Substitutions in a minibinder against an alpha/beta hydrolase

The target was an alpha/beta hydrolase from the Terrabacteria group, possibly a single domain of the full protein.

Target sequence: MWIYKILIYGGVILKKAMIYVHGKGGSYLEAEQFKNICLDFDVFGVDYNDYFPWIVKNKIMEVYDKISEKYDYIYVLANSIGAYFTMHTLQNFKIEKALFISPILDMEQLIIDMMSWANVSEKELSERKEIPTDFGETLSWEYLCFVRANPINWKTPTEILYAEHDNLTSRQTVDKFIDRHCANLTVMNDGEHWFHTDEQIFFRDNWLRKVIQ

Starting binder sequence: SAYKERIAAILRRYIRSERRAIRANGNGPEAERAEQRLQNMVRRAATFEGLYDDEIEEILESTQ

A model of the two together, with the target as the first chain:
């Protein structure tokens, strides 16, 4: 019966794709955990392991180009820094809705914060170009210049899941983004940046079910 | 993971060095503010590196 209904309605079933853009230290394999939640979607994880925006852009576009003419609607699910890469890459492309988990919304400020943690001045970074830090990161002048030269004009309807205790993105930064964009905010009380405990994952998954309807 | 263990070791050395400098200036309100700034910076840096809040608090506690 169900199979016959599909054949009868041939062109009626709208095809939806979800592009998943992971955060730092993640992988495209994380997309598998969302397939049981996004039942009406084909879910595609972006395979990247280099965090320069000009490299990540190419990886996101490889996925987008493969699916853009095969699907009626394309959504993006992005985690943390993956939200920055999504906005940089896809701001001028057709995306039905974006879903951001603990997003990095101000990449310039994050780089400036890392410079402050490392006690590195802008003059010093501009002269040395790349400075390894005592906490395992390498600061890049090229990265900072790129972020400044490539402002984002994000127009896509966006749902944001924000953790009350997010150490990386302040509530002020999120509120400013909401005020300037077509975006809605959901806050998990007592949540943290990385949604990883059973309670946090349950909250995230319920949010995701709700906002993709 | 090996990455998280390496980051934890780096952060423990950093915290010990900074706390020694803070305590060299006494135990007054200025030292308390400096300690709080240190903890906030460590929480931010560690979170960026992928550490969970309970792992970060263990690092801060274990270096007292």
């Amino acid at each position: 019966m169900w199979i016959y209904k599909i054949l009868i309605y041939g062109g009626v079933i709208l095809k939806k794709a979800m592009i998943y853009v992971h955060g730092k230290g993640g992988s495209y394999l994380e997309a598998e955990q969302f397939k049981n939640i996004c039942l009406d979607f084909d879910v595609f994880g972006v395979d990247y392991n280099d965090y320069f925006p000009w490299i990540v852009k190419n990886k996101i576009m490889e996925v987008y180009d493969k699916i853009s003419e095969k699907y009626d609607y394309i959504y993006v699910l992005a985690n943390s820094i993956g939200a920055y890469f999504t906005m940089h890459t896809l701001q001028n492309f057709k995306i039905e809705k974006a879903l951001f988990i603990s997003p990095i919304l101000d990449m310039e400020q994050l780089i400036i914060d890392m410079m402050s943690w490392a006690n590195v001045s802008e003059k010093e970074l501009s002269e040395r170009k790349e400075i390894p830090t005592d906490f395992g990161e390498t600061l890049s002048w090229e990265y900072l210049c790129f972020v400044r030269a490539n402002p984002i004009n994000w127009k896509t309807p966006t749902e944001i899941l924000y953790a009350e205790h997010d150490n990386l993105t302040s509530r002020q930064t999120v509120d400013k983004f909401i005020d300037r964009h077509c975006a809605n905010l959901t806050v998990m009380n007592d949540g943290e940046h990385w949604f990883h405990t059973d309670e946090q994952i349950f909250f995230r998954d319920n949010w995701l079910r709700k906002v993709i309807q | 993971s090996a990455y998280k263990e390496r980051i934890a070791a780096i952060l423990r050395r950093y915290i010990r060095s900074e706390r020694r400098a803070i305590r060299a200036n006494g135990n007054g309100p200025e030292a308390e503010r400096a300690e709080q700034r240190l903890q906030n910076m460590v929480r931010r840096a560690a979170t960026f590196e992928g550490l969970y809040d309970d792992e970060i608090e263990e690092i801060l506690e274990s270096t007292q």

All structures and binding outcomes described here were computer predictions, not laboratory measurements.

Trial 1 made the substitutions R44K and I56K in the starting design, and the pair was predicted to be very harmful. The model could no longer place the binder reliably. In the starting design, R44 on the binder's second helix had formed a salt bridge with target D113, rested against W117, and hydrogen-bonded to the backbone of N167 and L168. Lysine keeps the positive charge, but its single amino group cannot easily span as many partners as arginine's broad guanidinium. That was a plausible cause, although I56, on the third helix, had grazed target N167, and its replacement could also have contributed. The starting design remained the current lead.

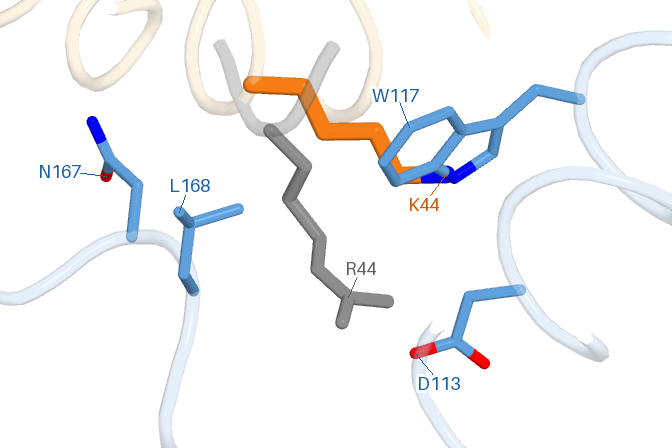
R44K beside target D113, W117, N167 and L168, with the old side chain in gray, the new one in orange and the target's residues in blue. In every panel, a dashed line is a polar contact in that particular model; a bond that most other predictions lack is treated as absent in the text.

In trial 2, R37D was predicted to be helpful. Neither the arginine nor the aspartate at this position on the second helix made lasting contact with the target, so the contacts did not explain the gain. Reversing a charge can alter long-range electrostatics or the behavior of the helix itself, but either reason was speculative here. The R37D design became the current lead.

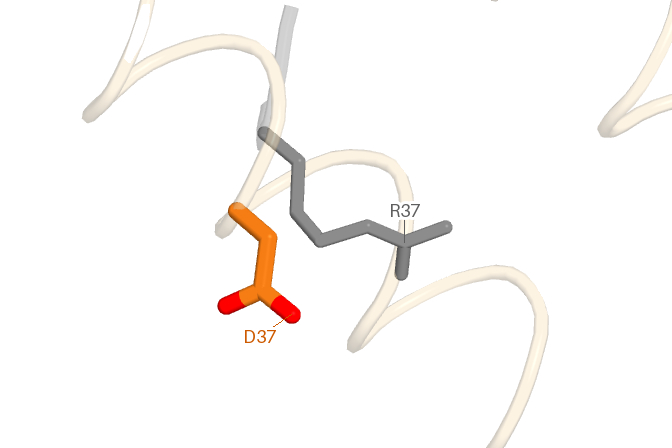
R37D on the binder, with no target residue near enough to be drawn.

Trial 3 combined I7L with I56P, a change predicted to be very harmful. I7, on the first helix, had lain against target F135, while I56 had only brushed N167. The variant had no dependable bound arrangement to inspect. Leucine is as hydrophobic as isoleucine but branches differently, and proline lacks the amide hydrogen that a helix uses for its backbone hydrogen bonds. A disturbed third helix was therefore a reasonable suspicion, though the effects could not be separated. Neither substitution was kept.

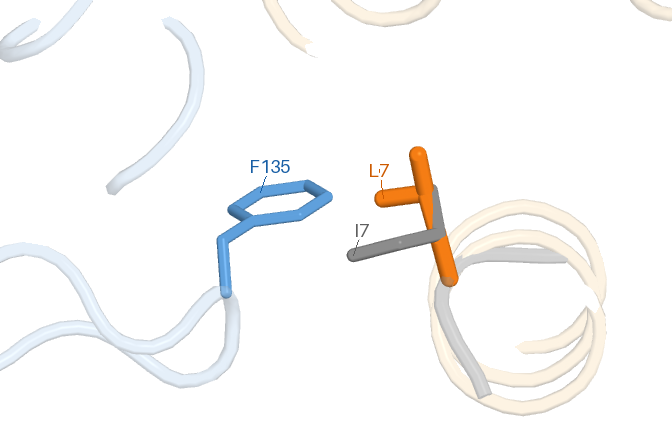
I7L next to target F135.

For Y52T and D53T, made together in trial 4, the prediction was also very harmful. Binder Y52, in the loop before the third helix, had nestled against target W194 and H196. D53, at the start of that helix, had hydrogen-bonded to target N167 and, through its backbone, to E192. The model found no convincing placement for the variant. Threonine is too small to replace an aromatic ring and does not reproduce a carboxylate, so the pair probably weakened adjacent attachment points at once. The current lead was unchanged.

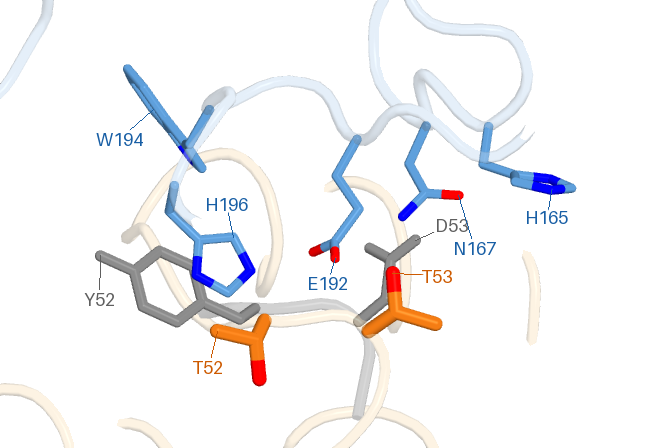
Y52T and D53T near target H165, N167, E192, W194 and H196.

Trial 5 tested F48Y alone, and it was predicted to be very harmful. F48 projected from the binder's second helix into a largely hydrophobic pocket formed by target L110, M114, W117 and L168, with K24 and E137 alongside. Tyrosine stayed in the pocket and kept these neighbors except W117. Since the only chemical difference was a hydroxyl group, the likely problem was extra length and polarity in a space better suited to a plain ring. Phenylalanine was retained.

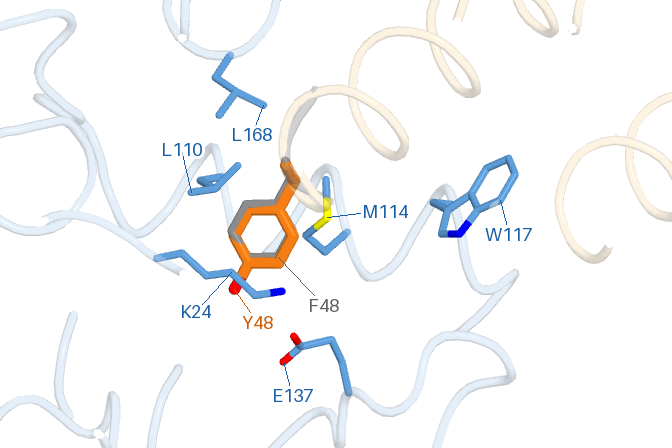
F48Y among target K24, L110, M114, W117, E137 and L168.

The substitution in trial 6, E49F, was predicted to be harmful. In the current lead, E49 on the second helix formed a salt bridge with target K24 and touched F135, while lying close to the like-charged E137. Phenylalanine kept the F135 contact and removed the possible repulsion, but gave up the salt bridge. Elsewhere, binder L11 lost touch with F135 and binder R44 gained a hydrogen bond to the backbone of target L168. The balance suggested that pairing with K24 was worth more than relief from E137, and glutamate stayed.

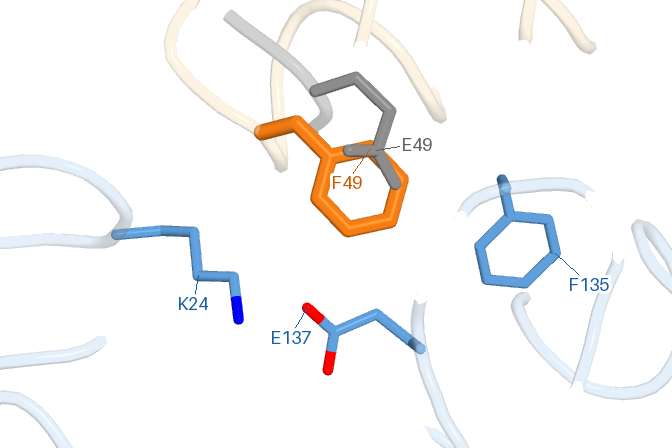
E49F beside target K24, F135 and E137.

Trial 7 introduced D53P, with a harmful predicted effect. Proline still lay against target E192, but the hydrogen bond to N167 and the backbone hydrogen bond to E192 both disappeared. This fitted its chemistry, since proline has neither a polar side chain nor a backbone amide hydrogen. Other contacts shifted too: binder I10 moved from target D134 to G136, Y14 reached D134, R44 bonded to the backbone of N167, and F48 parted from W117. As in trial 6, removing an acid from beside a target glutamate apparently did not repay the polar bonds lost. D53 was kept.

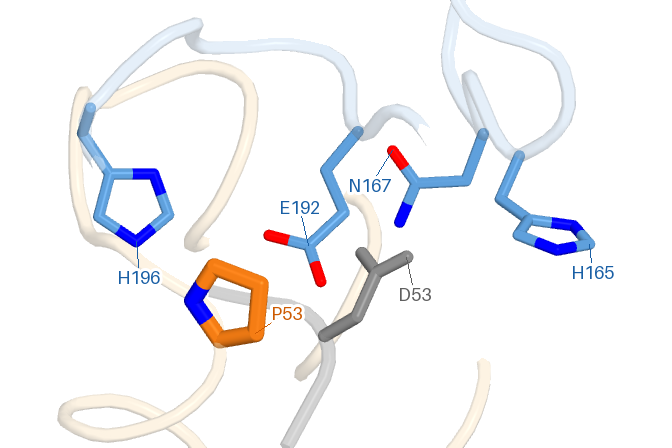
D53P near target H165, N167, E192 and H196.

In trial 8, Y14F was predicted to be harmful. Y14, on the binder's first helix, had made only a glancing contact with target W117. Phenylalanine settled against target D134, and binder R44 picked up a contact with N167. These added contacts did not account for the decline. The hydroxyl may have suited a partly exposed position near an acidic residue, but no specific bond supported that idea. The current lead kept its tyrosine.

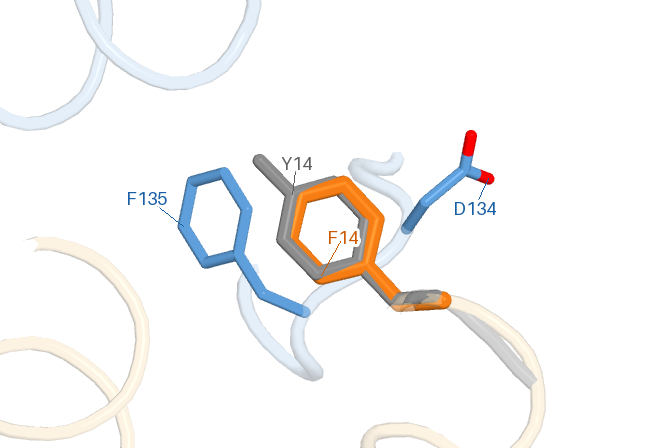
Y14F beside target D134 and F135.

R43M and F48L came together in trial 9, and the combination was predicted to be harmful. R43, on the second helix, had rested on target N167, which methionine scarcely reached. Leucine at 48 still met target M114, E137 and L168, but lost K24, L110 and W117. Nearby, binder R44 gained contact with N167, including a hydrogen bond to its backbone, and Y14 replaced I10 against target D134. Leucine probably underfilled the pocket, although the weaker contact at 43 could have shared the blame. Both substitutions were dropped.

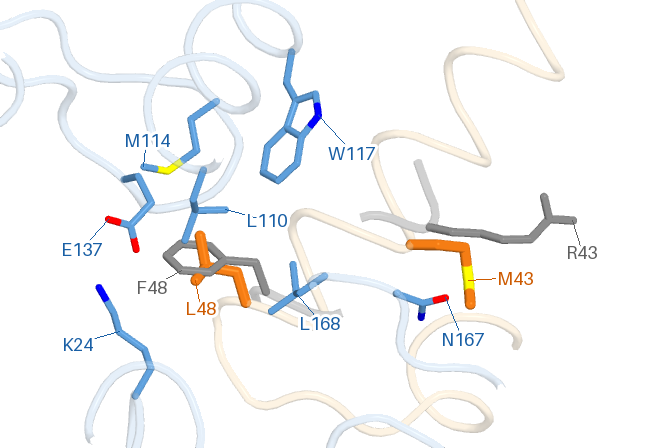
R43M and F48L with target K24, L110, M114, W117, E137, N167 and L168.

Trial 10 paired R43G with G50S and was predicted to be very harmful, leaving the binder without a well-defined position on the target. Glycine at 43 removed the side chain that had touched target N167, and it also tends to destabilize helices. G50, in the loop after the second helix, had just skimmed target W194. Serine there might have crowded the tryptophan or resisted a backbone turn that glycine adopts easily. Either substitution could have been responsible, and the current lead stood.

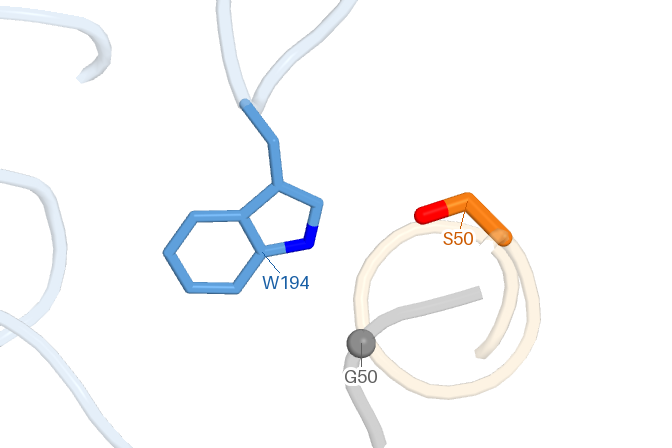
G50S next to target W194.

In trial 11, F48Y returned alongside D53S, and the pair was predicted to be harmful. Tyrosine touched target K24, L110, M114 and L168, but not W117 or E137. Serine at 53 kept the backbone hydrogen bond to target E192 and added another bond to that residue, while losing the one to N167. The penalty was milder than for F48Y alone, which hinted that exchanging a like charge for a hydrogen bond at E192 offered some compensation. D53S was never tested alone, however, so its value beside F48 was unknown. Neither substitution was carried forward.

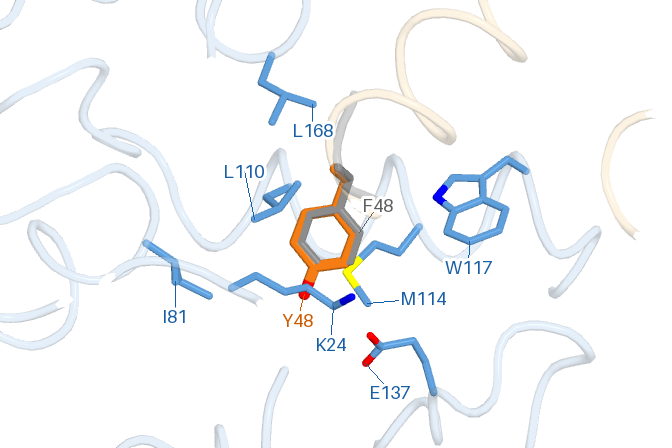
F48Y surrounded by target K24, I81, L110, M114, W117, E137 and L168.

Trial 12 made the substitution E49D, which was predicted to be very harmful. Glutamate had reached target K24 and F135, whereas the aspartate variant could not be placed with any certainty. Aspartate carries the same charge on a chain one carbon shorter and is less favorable in a helix. It may have fallen short of K24 while still bringing negative charge near target E137. Charge alone was evidently not enough, and E49 remained.

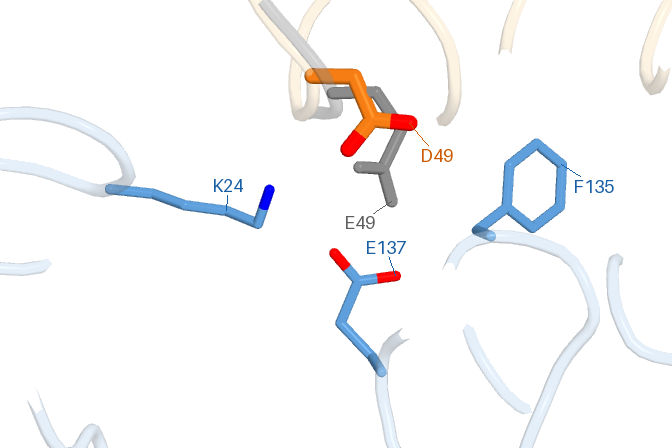
E49D near target K24, F135 and E137.

A very harmful effect was likewise predicted for E49T in trial 13, again without a reliable bound structure. Threonine is short, uncharged and branched close to the backbone, so it could not replace the salt bridge to target K24. Across the substitutions at 49, the short side chains fared worse than phenylalanine, which had at least preserved the contact with target F135. The position seemed to need reach as well as charge, and the current lead retained glutamate.

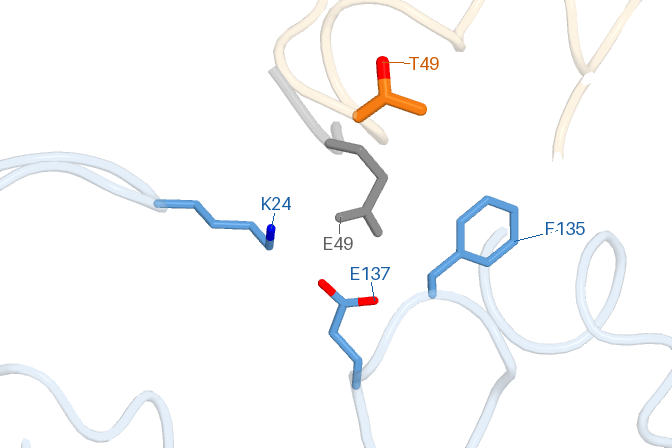
E49T beside target K24, F135 and E137.

Trial 14 combined M41I and A45L, and the pair was predicted to be helpful. These positions sat one turn apart on the second helix, and both had touched target W117. Isoleucine preserved that contact, while leucine extended to F135 as well. Binder Y3 gained a contact with target G25, Y14 met D134, and I10 shifted from D134 to G136, while L11 left F135 and F48 left W117. Fuller hydrophobic packing between the target's aromatic rings was a plausible explanation, though neither substitution could be credited alone. Because F48 lost W117 here too, that loss was unlikely to explain the earlier penalties at 48 by itself. Both substitutions joined R37D in the current lead.

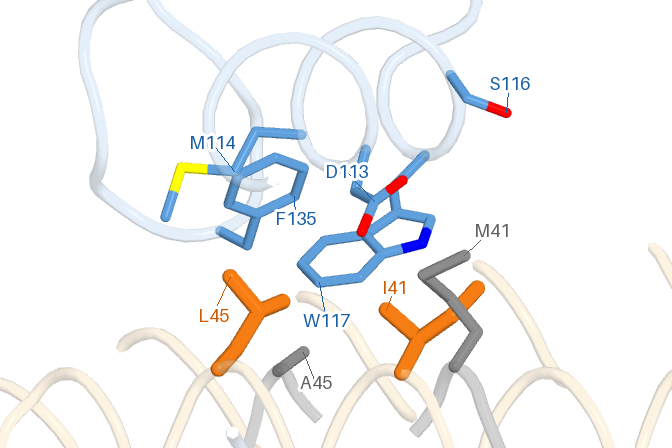
M41I and A45L near target D113, M114, S116, W117 and F135.

In trial 15, S1N was predicted to be harmful. Neither serine nor asparagine at the binder's amino terminus held a persistent contact with the target. The only difference in contacts was that binder F48 lost touch with target I104, and how a terminal substitution would cause this was unclear. Serine was retained.

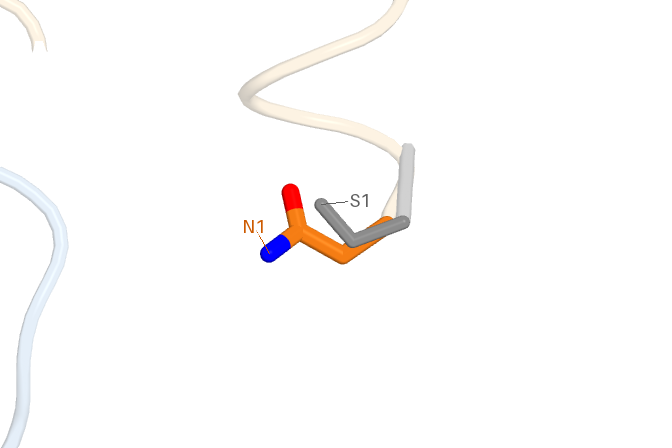
S1N on the binder, with no target residue within drawing range.

The best design overall was the one from trial 14, carrying R37D, M41I and A45L. It was predicted to bind far better than the starting design, and its interface was modelled with confidence.

Final binder sequence: SAYKERIAAILRRYIRSERRAIRANGNGPEAERAEQDLQNIVRRLATFEGLYDDEIEEILESTQ

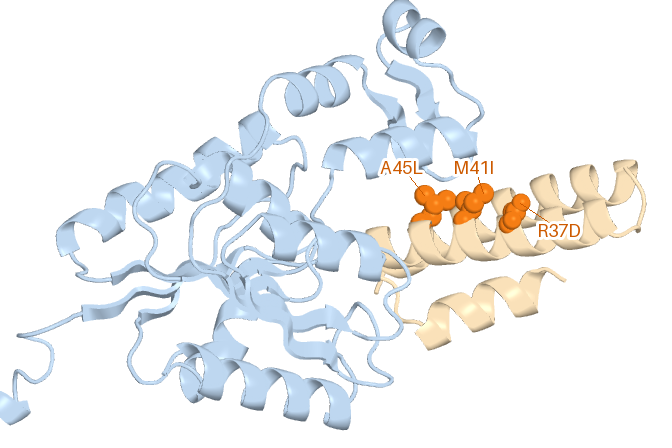
The whole final complex, with the target in pale blue, the binder in pale orange and the side chains that differ from the start as orange spheres.

The predictions favored an interface centered on the binder's second helix. Position 48 was best served by phenylalanine, which finally lay among target K24, I81, I104, L110, M114 and L168. Branched hydrophobic residues at 41 and 45 were favored as a pair against target W117, with L45 also reaching F135. From the first helix, I10 and Y14 covered the target loop from D134 to G136, and tyrosine was preferred to phenylalanine at 14. Away from the contacts, aspartate was preferred to arginine at 37, and serine to asparagine at 1.

Around this core, the predictions favored polar side chains with the right reach, most clearly glutamate at 49 for target K24. The best design also kept R44 for target D113, R43 and D53 at N167, and Y52 against W194 and H196, although the evidence for R43, R44 and Y52 came only from paired substitutions. T47 hydrogen-bonded to target N167 and, through its backbone, to W194, but was never varied. The predictions argued against a hydroxyl on the ring at 48, a shorter or uncharged residue at 49, and proline at 53. They also advised caution with the pairs that replaced G50 or I56, and with chemically similar substitutions generally, since these were often costly at this closely fitted site.